The target is a DUF5133 domain-containing protein from an unclassified Streptomyces.

Target sequence: MLMPRPATLQLLIDRYDQLRALESAGAMTSEERRQLEDSAYTLCVSTGTRNIADALRVASCHCGTSTRQMTTAA

Starting nanobody, numbered sequentially along the chain: QVQLQESGGGLVQAGGSLRLSCAASGISISSFVLAWYRQTPGKQRERIAIIAKYLPPRYVDSVKGRFTISRDDAKNTMYLQMNSLIPEDTAVYYCNLFRLRDGRLEEFWGRGTQVTVSS

The predicted pose of the binder on its target:
Amino acid sequence: MLMPRPATLQLLIDRYDQLRALESAGAMTSEERRQLEDSAYTLCVSTGTRNIADALRVASCHCGTSTRQMTTAA
Amino acid sequence: QVQLQESGGGLVQAGGSLRLSCAASGISISSFVLAWYRQTPGKQRERIAIIAKYLPPRYVDSVKGRFTISRDDAKNTMYLQMNSLIPEDTAVYYCNLFRLRDGRLEEFWGRGTQVTVSS
């Protein structure tokens, strides 16, 4: 699958981030939990990655956005 | 500096309507989940409405069908339309923005605006 346009990837990132925020605030319904899982899967498929951390890294690079800060121990 | 400016509160007769606004400056609301809370003296602050971008809004049962939360990301403002007000709606109403940033919940609150519903 070809990677979506940067604007489309940004929408996918934004949706995932808002669902994660609902989870962290204890404000998530069961349906939104399902939507969180679906959104993570969509990001992985769209970026050709096997996990959400890599998906977000790849999508953010393609969009030119810094929606994630990842600190890697050296 | 992030600032949230609430407006539209006041005194209203039962059965009336008010529209609350929360205008943000210093940050874009587009990346946030938006919520309205209310608090009466001696009680805990209650989340009454919540809206995430690309998801339908949700409400507590006591305001469903009477209150409508909305967002206008272009104007950097969120709203609470309050219809069919009853004295039990008397409270301080707060706007709230939250998101995850660096794995931590980032949260901003307005100063609150008083709504008083007289019988």
């Amino acid at each position: 699958m070809l990677m979506p346009r940067p604007a489309t990837l940004q929408l996918l990132i934004d949706r995932y981030d808002q669902l994660r925020a609902l989870e962290s605030a204890g404000a998530m319904t069961s349906e939104e939990r399902r939507q969180l899982e679906d959104s993570a899967y969509t990001l992985c498929v769209s970026t050709g990655t096997r996990n959400i951390a890599d998906a977000l890294r790849v999508a953010s690079c393609h969009c030119g956005t810094s929606t994630r800060q990842m600190t890697t121990a050296a | 500096q992030v600032q949230l400016q609430e407006s539209g509160g006041g005194l209203v007769q039962a059965g009336g309507s008010l529209r609350l606004s929360c205008a943000a400056s210093g940050i874009s609301i587009s990346s946030f989940v938006l919520a309205w809370y209310r608090q009466t003296p001696g009680k805990q602050r209650e989340r009454i409405a919540i809206i995430a971008k690309y998801l339908p809004p949700r409400y507590v049962d006591s305001v469903k069908g009477r209150f409508t939360i909305s967002r206008d990301d272009a104007k950097n403002t969120m709203y609470l339309q309050m219809n069919s007000l009853i004295p039990e709606d008397t409270a301080v109403y707060y706007c709230n923005l939250f998101r995850l940033r660096d794995g931590r919940l980032e949260e901003f609150w307005g100063r609150g605006t008083q709504v008083t519903v007289s019988s």

All structures and binding outcomes here are computed predictions, and none has been measured in an assay.

Do Ser30Leu and Phe32Tyr, together in the binder's CDR1, weaken its interaction with the target? Yes, the predicted interaction is weaker. Both original residues hydrogen-bond through the backbone to the target's Gln18, while their replacements only graze it. The binder's Lys53 loses its backbone bond to Gln18 too. Larger side chains may shift the loop, though neither substitution can be blamed alone.

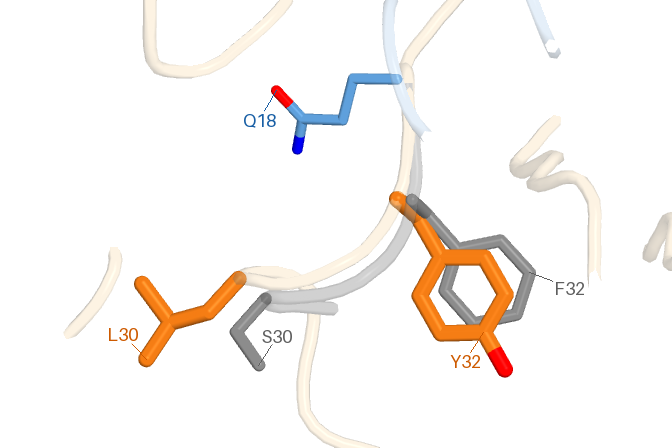
Ser30Leu and Phe32Tyr near the target's Gln18, with old side chains in gray, new ones in orange and target residues in blue. Throughout, dashed lines are the polar contacts of just the one model drawn; the text follows the consensus of the predictions, so the two can differ.

Is Lys53Tyr, in CDR2, favourable or unfavourable for binding? Unfavourable, the prediction says. Tyrosine keeps the backbone hydrogen bond to the target's Gln18, packs against Gln18 and Arg15, and adds a hydrogen bond to Arg15. These richer contacts do not explain the decline, and the starting design stays ahead.

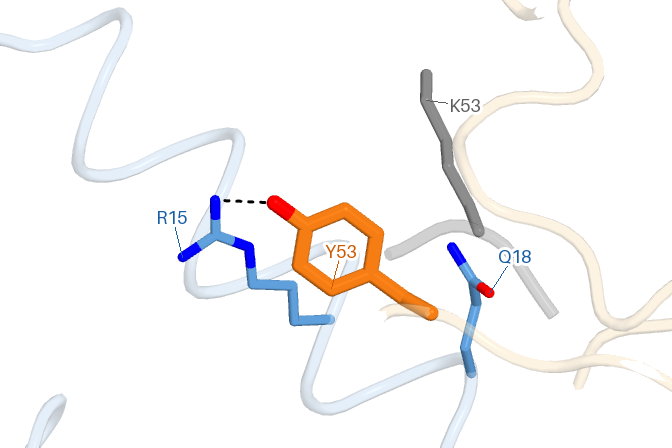
Lys53Tyr with the target's Arg15 and Gln18.

Does a variant with Tyr54Pro and Leu55Tyr in CDR2 at least match the best design so far? No, its predicted binding falls far short. The binder's Tyr54 lies against the target's Leu11 and Arg15, with a backbone hydrogen bond to Arg15, and its Leu55 meets the target's Leu19. The variant cannot be placed reliably. Proline restricts the backbone and lacks an amide hydrogen, while tyrosine may crowd a spot that suits leucine; either could be responsible.

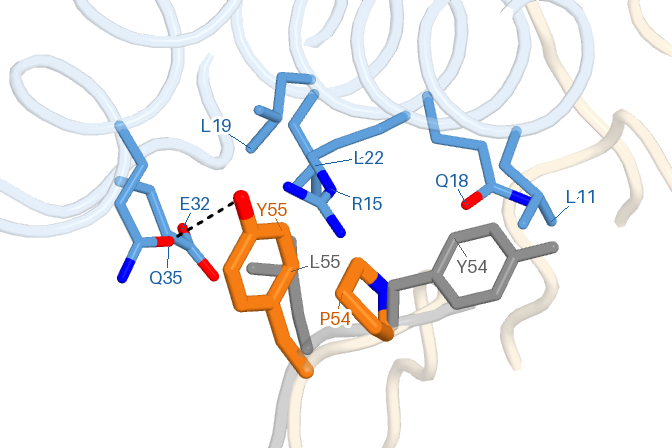
Tyr54Pro and Leu55Tyr with target residues including Leu11, Arg15 and Leu19.

Do Leu55Asp and Arg58Ser, both in CDR2, improve complementarity at the interface? No, modelled binding worsens greatly, and no dependable pose emerges. Aspartate puts a charge where leucine meets the target's greasy Leu19. The binder's Arg58 forms a salt bridge with the target's Glu32, packs on Thr29 and hydrogen-bonds to the backbone of Ala27, and serine is short and uncharged. Both losses are plausible causes.

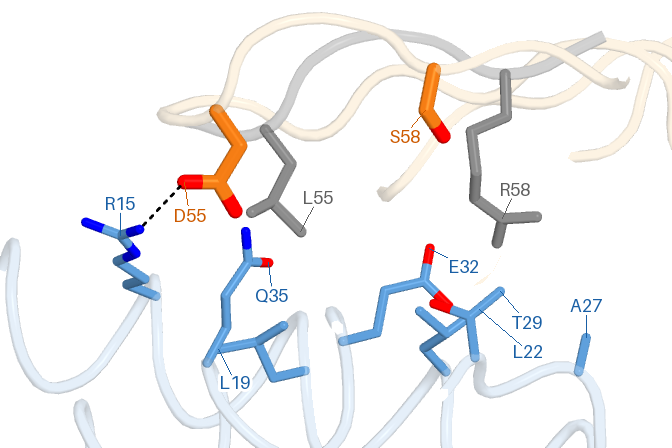
Leu55Asp and Arg58Ser with target residues including Leu19, Ala27, Thr29 and Glu32.

Would Ser30Tyr in CDR1 plus Leu100Glu in CDR3 be a step backward? No, the pair is a predicted step forward. Position 30 trades its backbone bond to the target's Gln18 for packing and a hydrogen bond with Asp14, a natural partner for a tyrosine hydroxyl. Position 100 leaves the target's Arg20 and Ala21 for the polar Ser24, which the binder's Leu105 now touches as well. The credit cannot be divided, and both substitutions are carried forward.

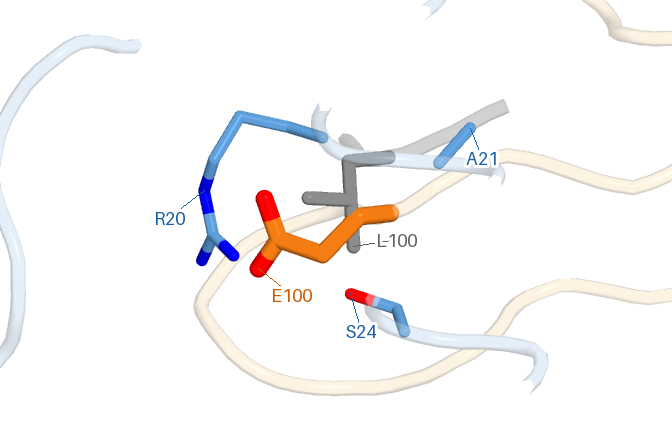
Leu100Glu with the target's Arg20, Ala21 and Ser24.

What do Tyr30Gly in CDR1 and Arg99Thr in CDR3 mean for target engagement? Probably much weaker engagement. Glycine gives up the tyrosine's hold on the target's Asp14 and finds no lasting contact, while position 99 only brushes the target's Ala21 before and after. The binder's Phe32 also loses its bond to Gln18, and its Tyr54 comes away from Leu11 and Arg15 on the target. Losing the ring is the likelier cause, but it is not tested alone.

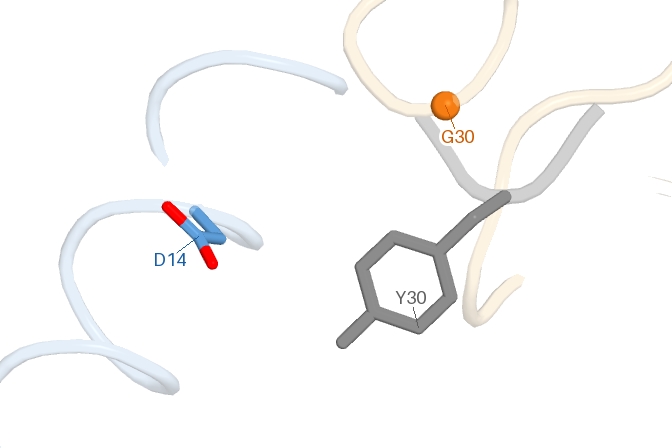
Tyr30Gly with the target's Asp14.

Does Tyr54Asp, in CDR2, weaken the interaction? Yes, the prediction is far weaker, with no trustworthy pose. Aspartate might look like a partner for the target's Arg15, but the tyrosine ring lies against both that residue and the nonpolar Leu11. A small carboxylate probably cannot replace this surface, and may be repelled by the target's nearby Asp14.

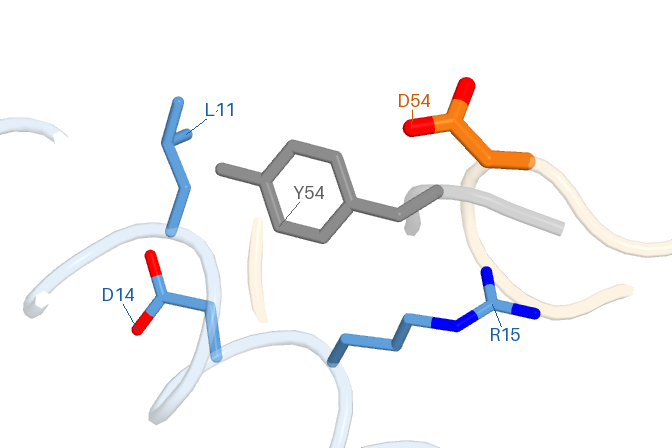
Tyr54Asp with the target's Leu11, Asp14 and Arg15.

Is Tyr54His, at the same position, favourable or unfavourable? Favourable for predicted binding, so this variant becomes the best design so far. Histidine packs against the target's Leu11 and Arg15 just as tyrosine does. Set beside the aspartate result, this suggests that a flat ring matters here, although the unchanged contacts do not show why the smaller ring fares better.

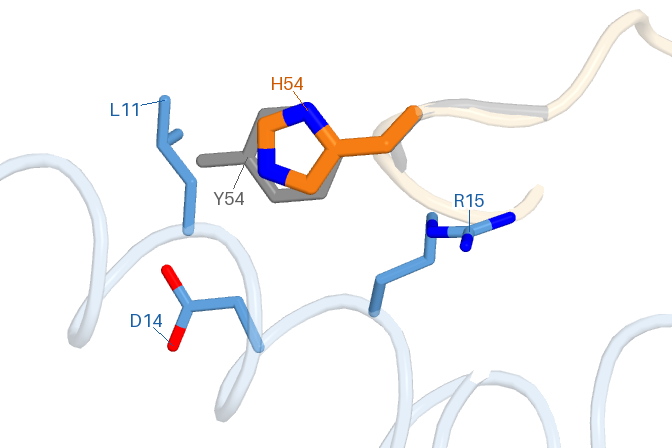
Tyr54His with the target's Leu11, Asp14 and Arg15.

Is a variant with Glu100Asp in CDR3 at least as good as the best design so far? Yes, it roughly matches it in predicted binding. Glutamate packs on the target's Ser24. The shorter aspartate keeps that contact, hydrogen-bonds to Ser24 and forms a salt bridge with the target's Arg20. The additions bring no clear gain, perhaps because exposed polar groups are already well satisfied by water. Glu100 stays.

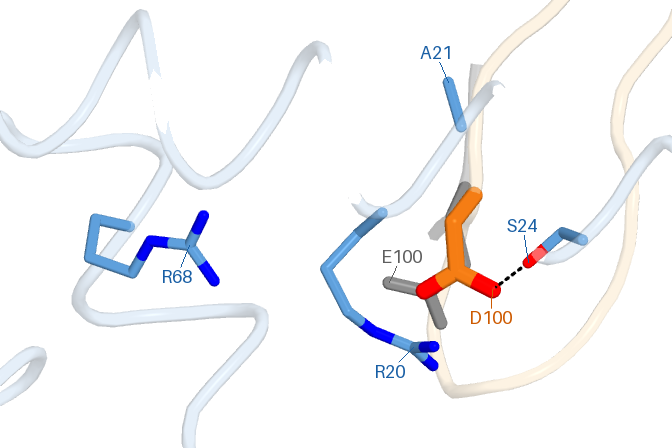
Glu100Asp with the target's Arg20, Ala21, Ser24 and Arg68.

Does Glu100Thr improve the fit of CDR3 to the target? No, computed binding becomes much worse. Threonine hydrogen-bonds to the target's Ser24 in place of packing on it, and the binder's Tyr30 stops packing on the target's Asp14. Since glutamate and aspartate both serve, negative charge near the target's Arg20 may help even without a steady salt bridge. Threonine's branched shape could also disturb the loop.

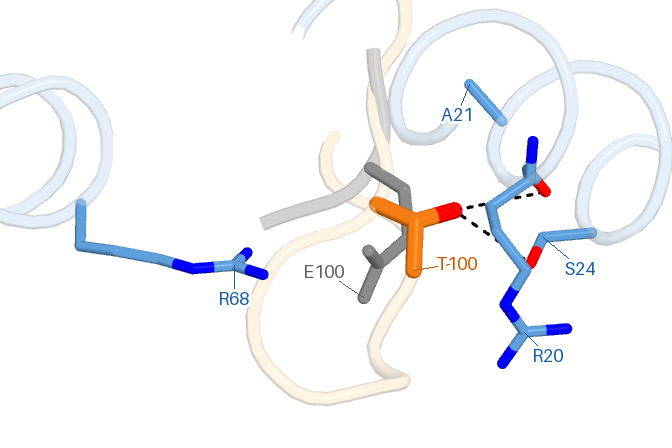
Glu100Thr with the target's Arg20, Ala21, Ser24 and Arg68.

Would Val33Ile in CDR1 with Lys53Ile in CDR2 set this binder back? Yes, by a wide predicted margin, and the complex has no convincing arrangement. The binder's Val33 nestles against the target's Gln18 and Leu22, where an extra carbon may not fit. Its Lys53 packs on Gln18 and bonds to it through the backbone, which a branched isoleucine might hinder. The two effects cannot be separated.

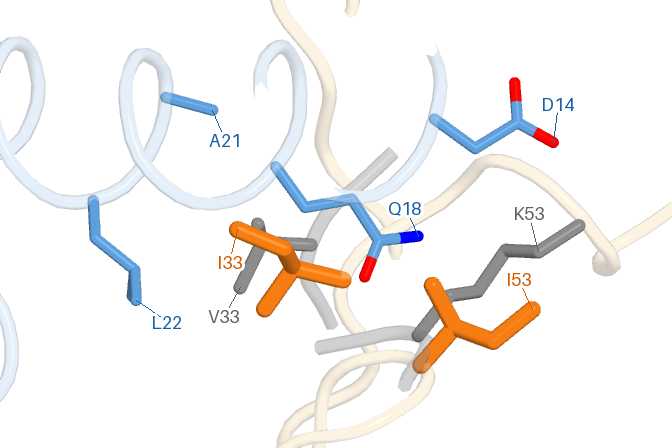
Val33Ile and Lys53Ile with the target's Asp14, Gln18, Ala21 and Leu22.

What does Lys53Tyr do to engagement now that the binder carries Tyr30, His54 and Glu100? It probably weakens it greatly. Tyrosine keeps lysine's contacts with the target's Gln18 and reaches Leu11, and the binder's Tyr30 gains a backbone bond to Gln18. Across the interface, the binder's Glu100 and Leu105 leave the target's Ser24, with Glu100 turning to Arg20 and Ala21. The ring may nudge the whole binder out of position; on both backgrounds, its added contacts fail to pay off.

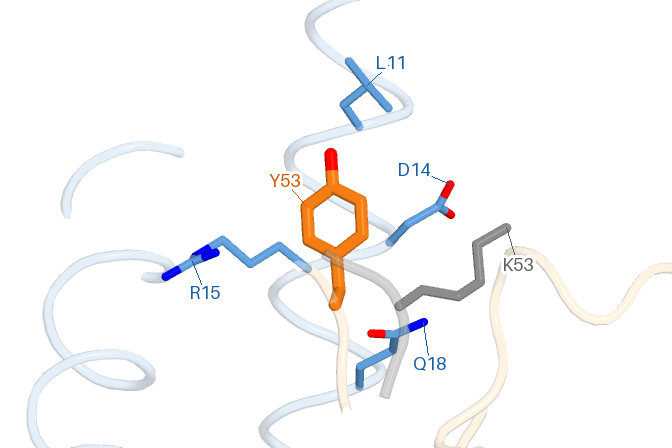
Lys53Tyr with the target's Leu11, Asp14, Arg15 and Gln18.

Does Ala52Gly, in CDR2, loosen the interaction? Yes, predicted binding weakens. Alanine's methyl group rests on the target's Gln18, which glycine hardly reaches. The binder's His54 and Leu55 gain contacts with Gln18, and Leu55 also meets the target's Leu22. In CDR1, however, Ser31 and Phe32 lose their backbone bonds to Gln18, and Tyr30 no longer packs on the target's Asp14. The methyl seems to act as a spacer that keeps both loops seated.

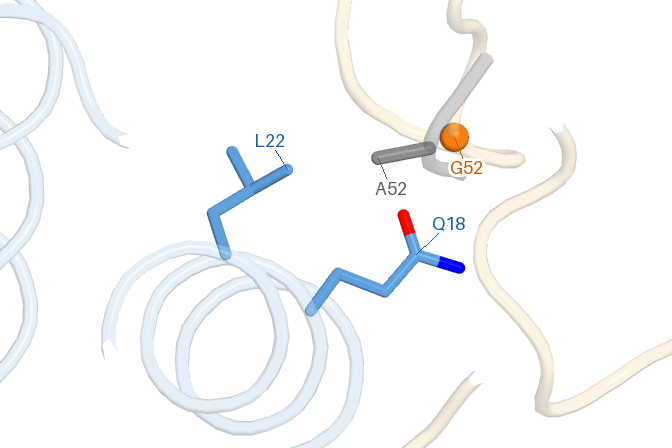
Ala52Gly with the target's Gln18 and Leu22.

Is Val33Thr, in CDR1, favourable or unfavourable? Strongly unfavourable in the prediction, which yields no reliable pose. Threonine has nearly valine's shape but swaps a methyl for a hydroxyl. Against the target's Gln18 and Leu22, that hydroxyl would probably lose water without gaining a good partner, so this spot appears to need a nonpolar side chain.

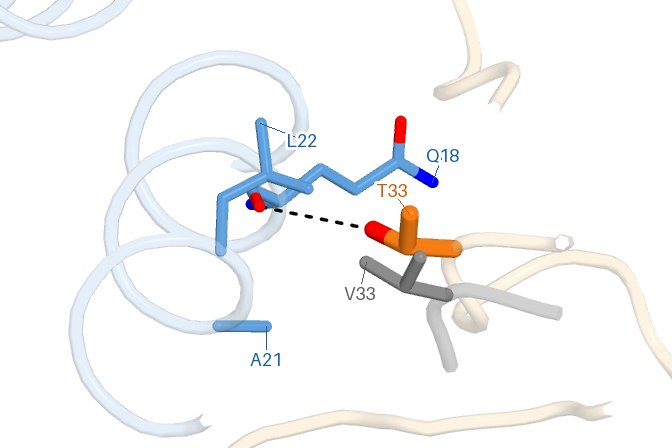
Val33Thr with the target's Gln18, Ala21 and Leu22.

Does the Ala52Leu variant, in CDR2, measure up to the best design so far? No, it is predicted to bind far less well. Leucine extends alanine's packing from the target's Gln18 to Leu19, and the binder's Glu100 picks up the target's Ala21. Meanwhile CDR1 loosens: Tyr30 loses its packing on the target's Asp14, Ser31 its bond to Gln18, and Val33 its contact with Leu22. With glycine also worse, the space seems sized for about one methyl group.

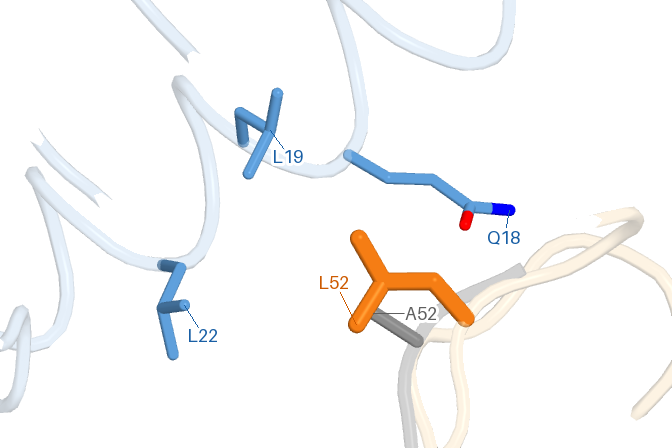
Ala52Leu with the target's Gln18, Leu19 and Leu22.

Do Ser31Phe in CDR1 and Arg58Leu in CDR2 make the surfaces more complementary? No, expected binding drops sharply, and the binder's placement is uncertain. Phenylalanine adds bulk where serine's backbone bonds to the target's Gln18. Leucine can reproduce neither arginine's salt bridge with the target's Glu32 nor its side-chain hydrogen bonding near Ala27. Both variants lacking Arg58 fare badly, which suggests it matters, but each carries another substitution.

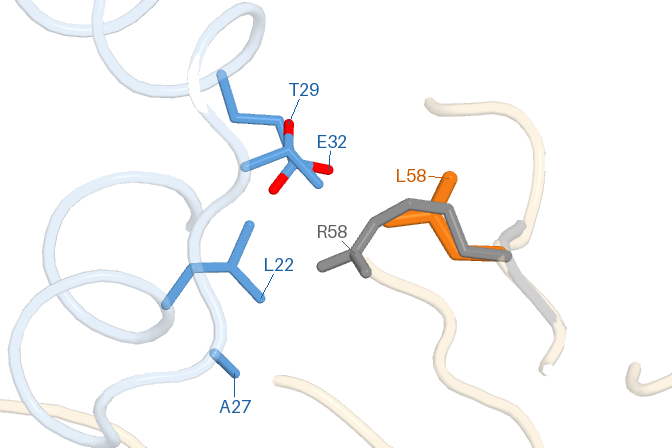
Arg58Leu, with the variant laid onto the earlier design's pose, beside the target's Leu22, Ala27, Thr29 and Glu32.

Would Lys53Asn, in CDR2, be a step backward? Yes, a large one in predicted binding. Asparagine keeps the backbone bond to the target's Gln18 but loses the packing against it. The binder's Phe32 loses its bond to Gln18, and Val33 and Leu105 leave the target's Leu22 and Ser24, respectively. New bonds from the binder's Glu100 to the target's Arg20 and Ser24 do not compensate. Lysine's length, flexibility or charge may be what asparagine and tyrosine both fail to replace.

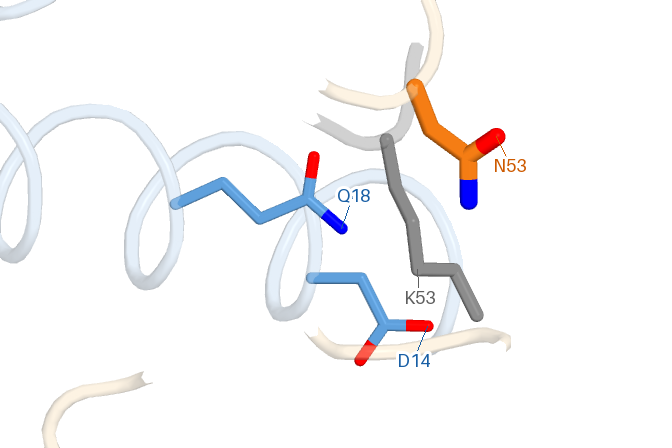
Lys53Asn with the target's Asp14 and Gln18.

The best design overall carries Ser30Tyr, Tyr54His and Leu100Glu. Its predicted binding is far better than the starting nanobody's, although confidence in the modelled interface is only moderate.

Final sequence: QVQLQESGGGLVQAGGSLRLSCAASGISIYSFVLAWYRQTPGKQRERIAIIAKHLPPRYVDSVKGRFTISRDDAKNTMYLQMNSLIPEDTAVYYCNLFRERDGRLEEFWGRGTQVTVSS

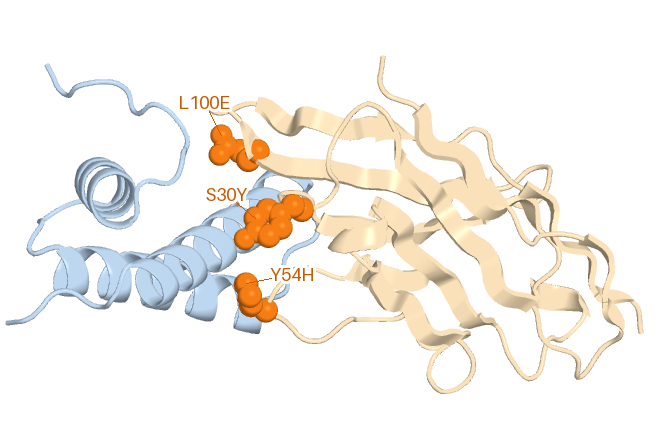
The whole final complex, with the target in pale blue, the binder in pale orange and side chains that differ from the start as orange spheres.

The predictions favour a binder that closely surrounds the target's helical Gln18, with backbone hydrogen bonds from Ser31, Phe32 and Lys53 and compact nonpolar side chains at Val33 and Ala52. Beside it, the binder's Ile50, Leu55 and Phe98 cover the target's hydrophobic patch of Leu19, Ala21, Leu22 and Ala25.

Around that core, they favour tyrosine at binder position 30 against the target's Asp14, and a ring at 54, preferably histidine, against Leu11 and Arg15. They also favour an acidic residue at binder position 100 near the target's Ser24 and Arg20, and keeping the binder's Arg58 opposite the target's Glu32, though the evidence for 30 and 58 comes only from paired substitutions.

They disfavour a polar group at binder position 33, shrinking or enlarging Ala52, replacing Lys53, aspartate at 54 and threonine at 100. Extra contacts alone are a poor guide: variants that gain them while unseating CDR1 from the target's Asp14 and Gln18 are predicted to bind less well.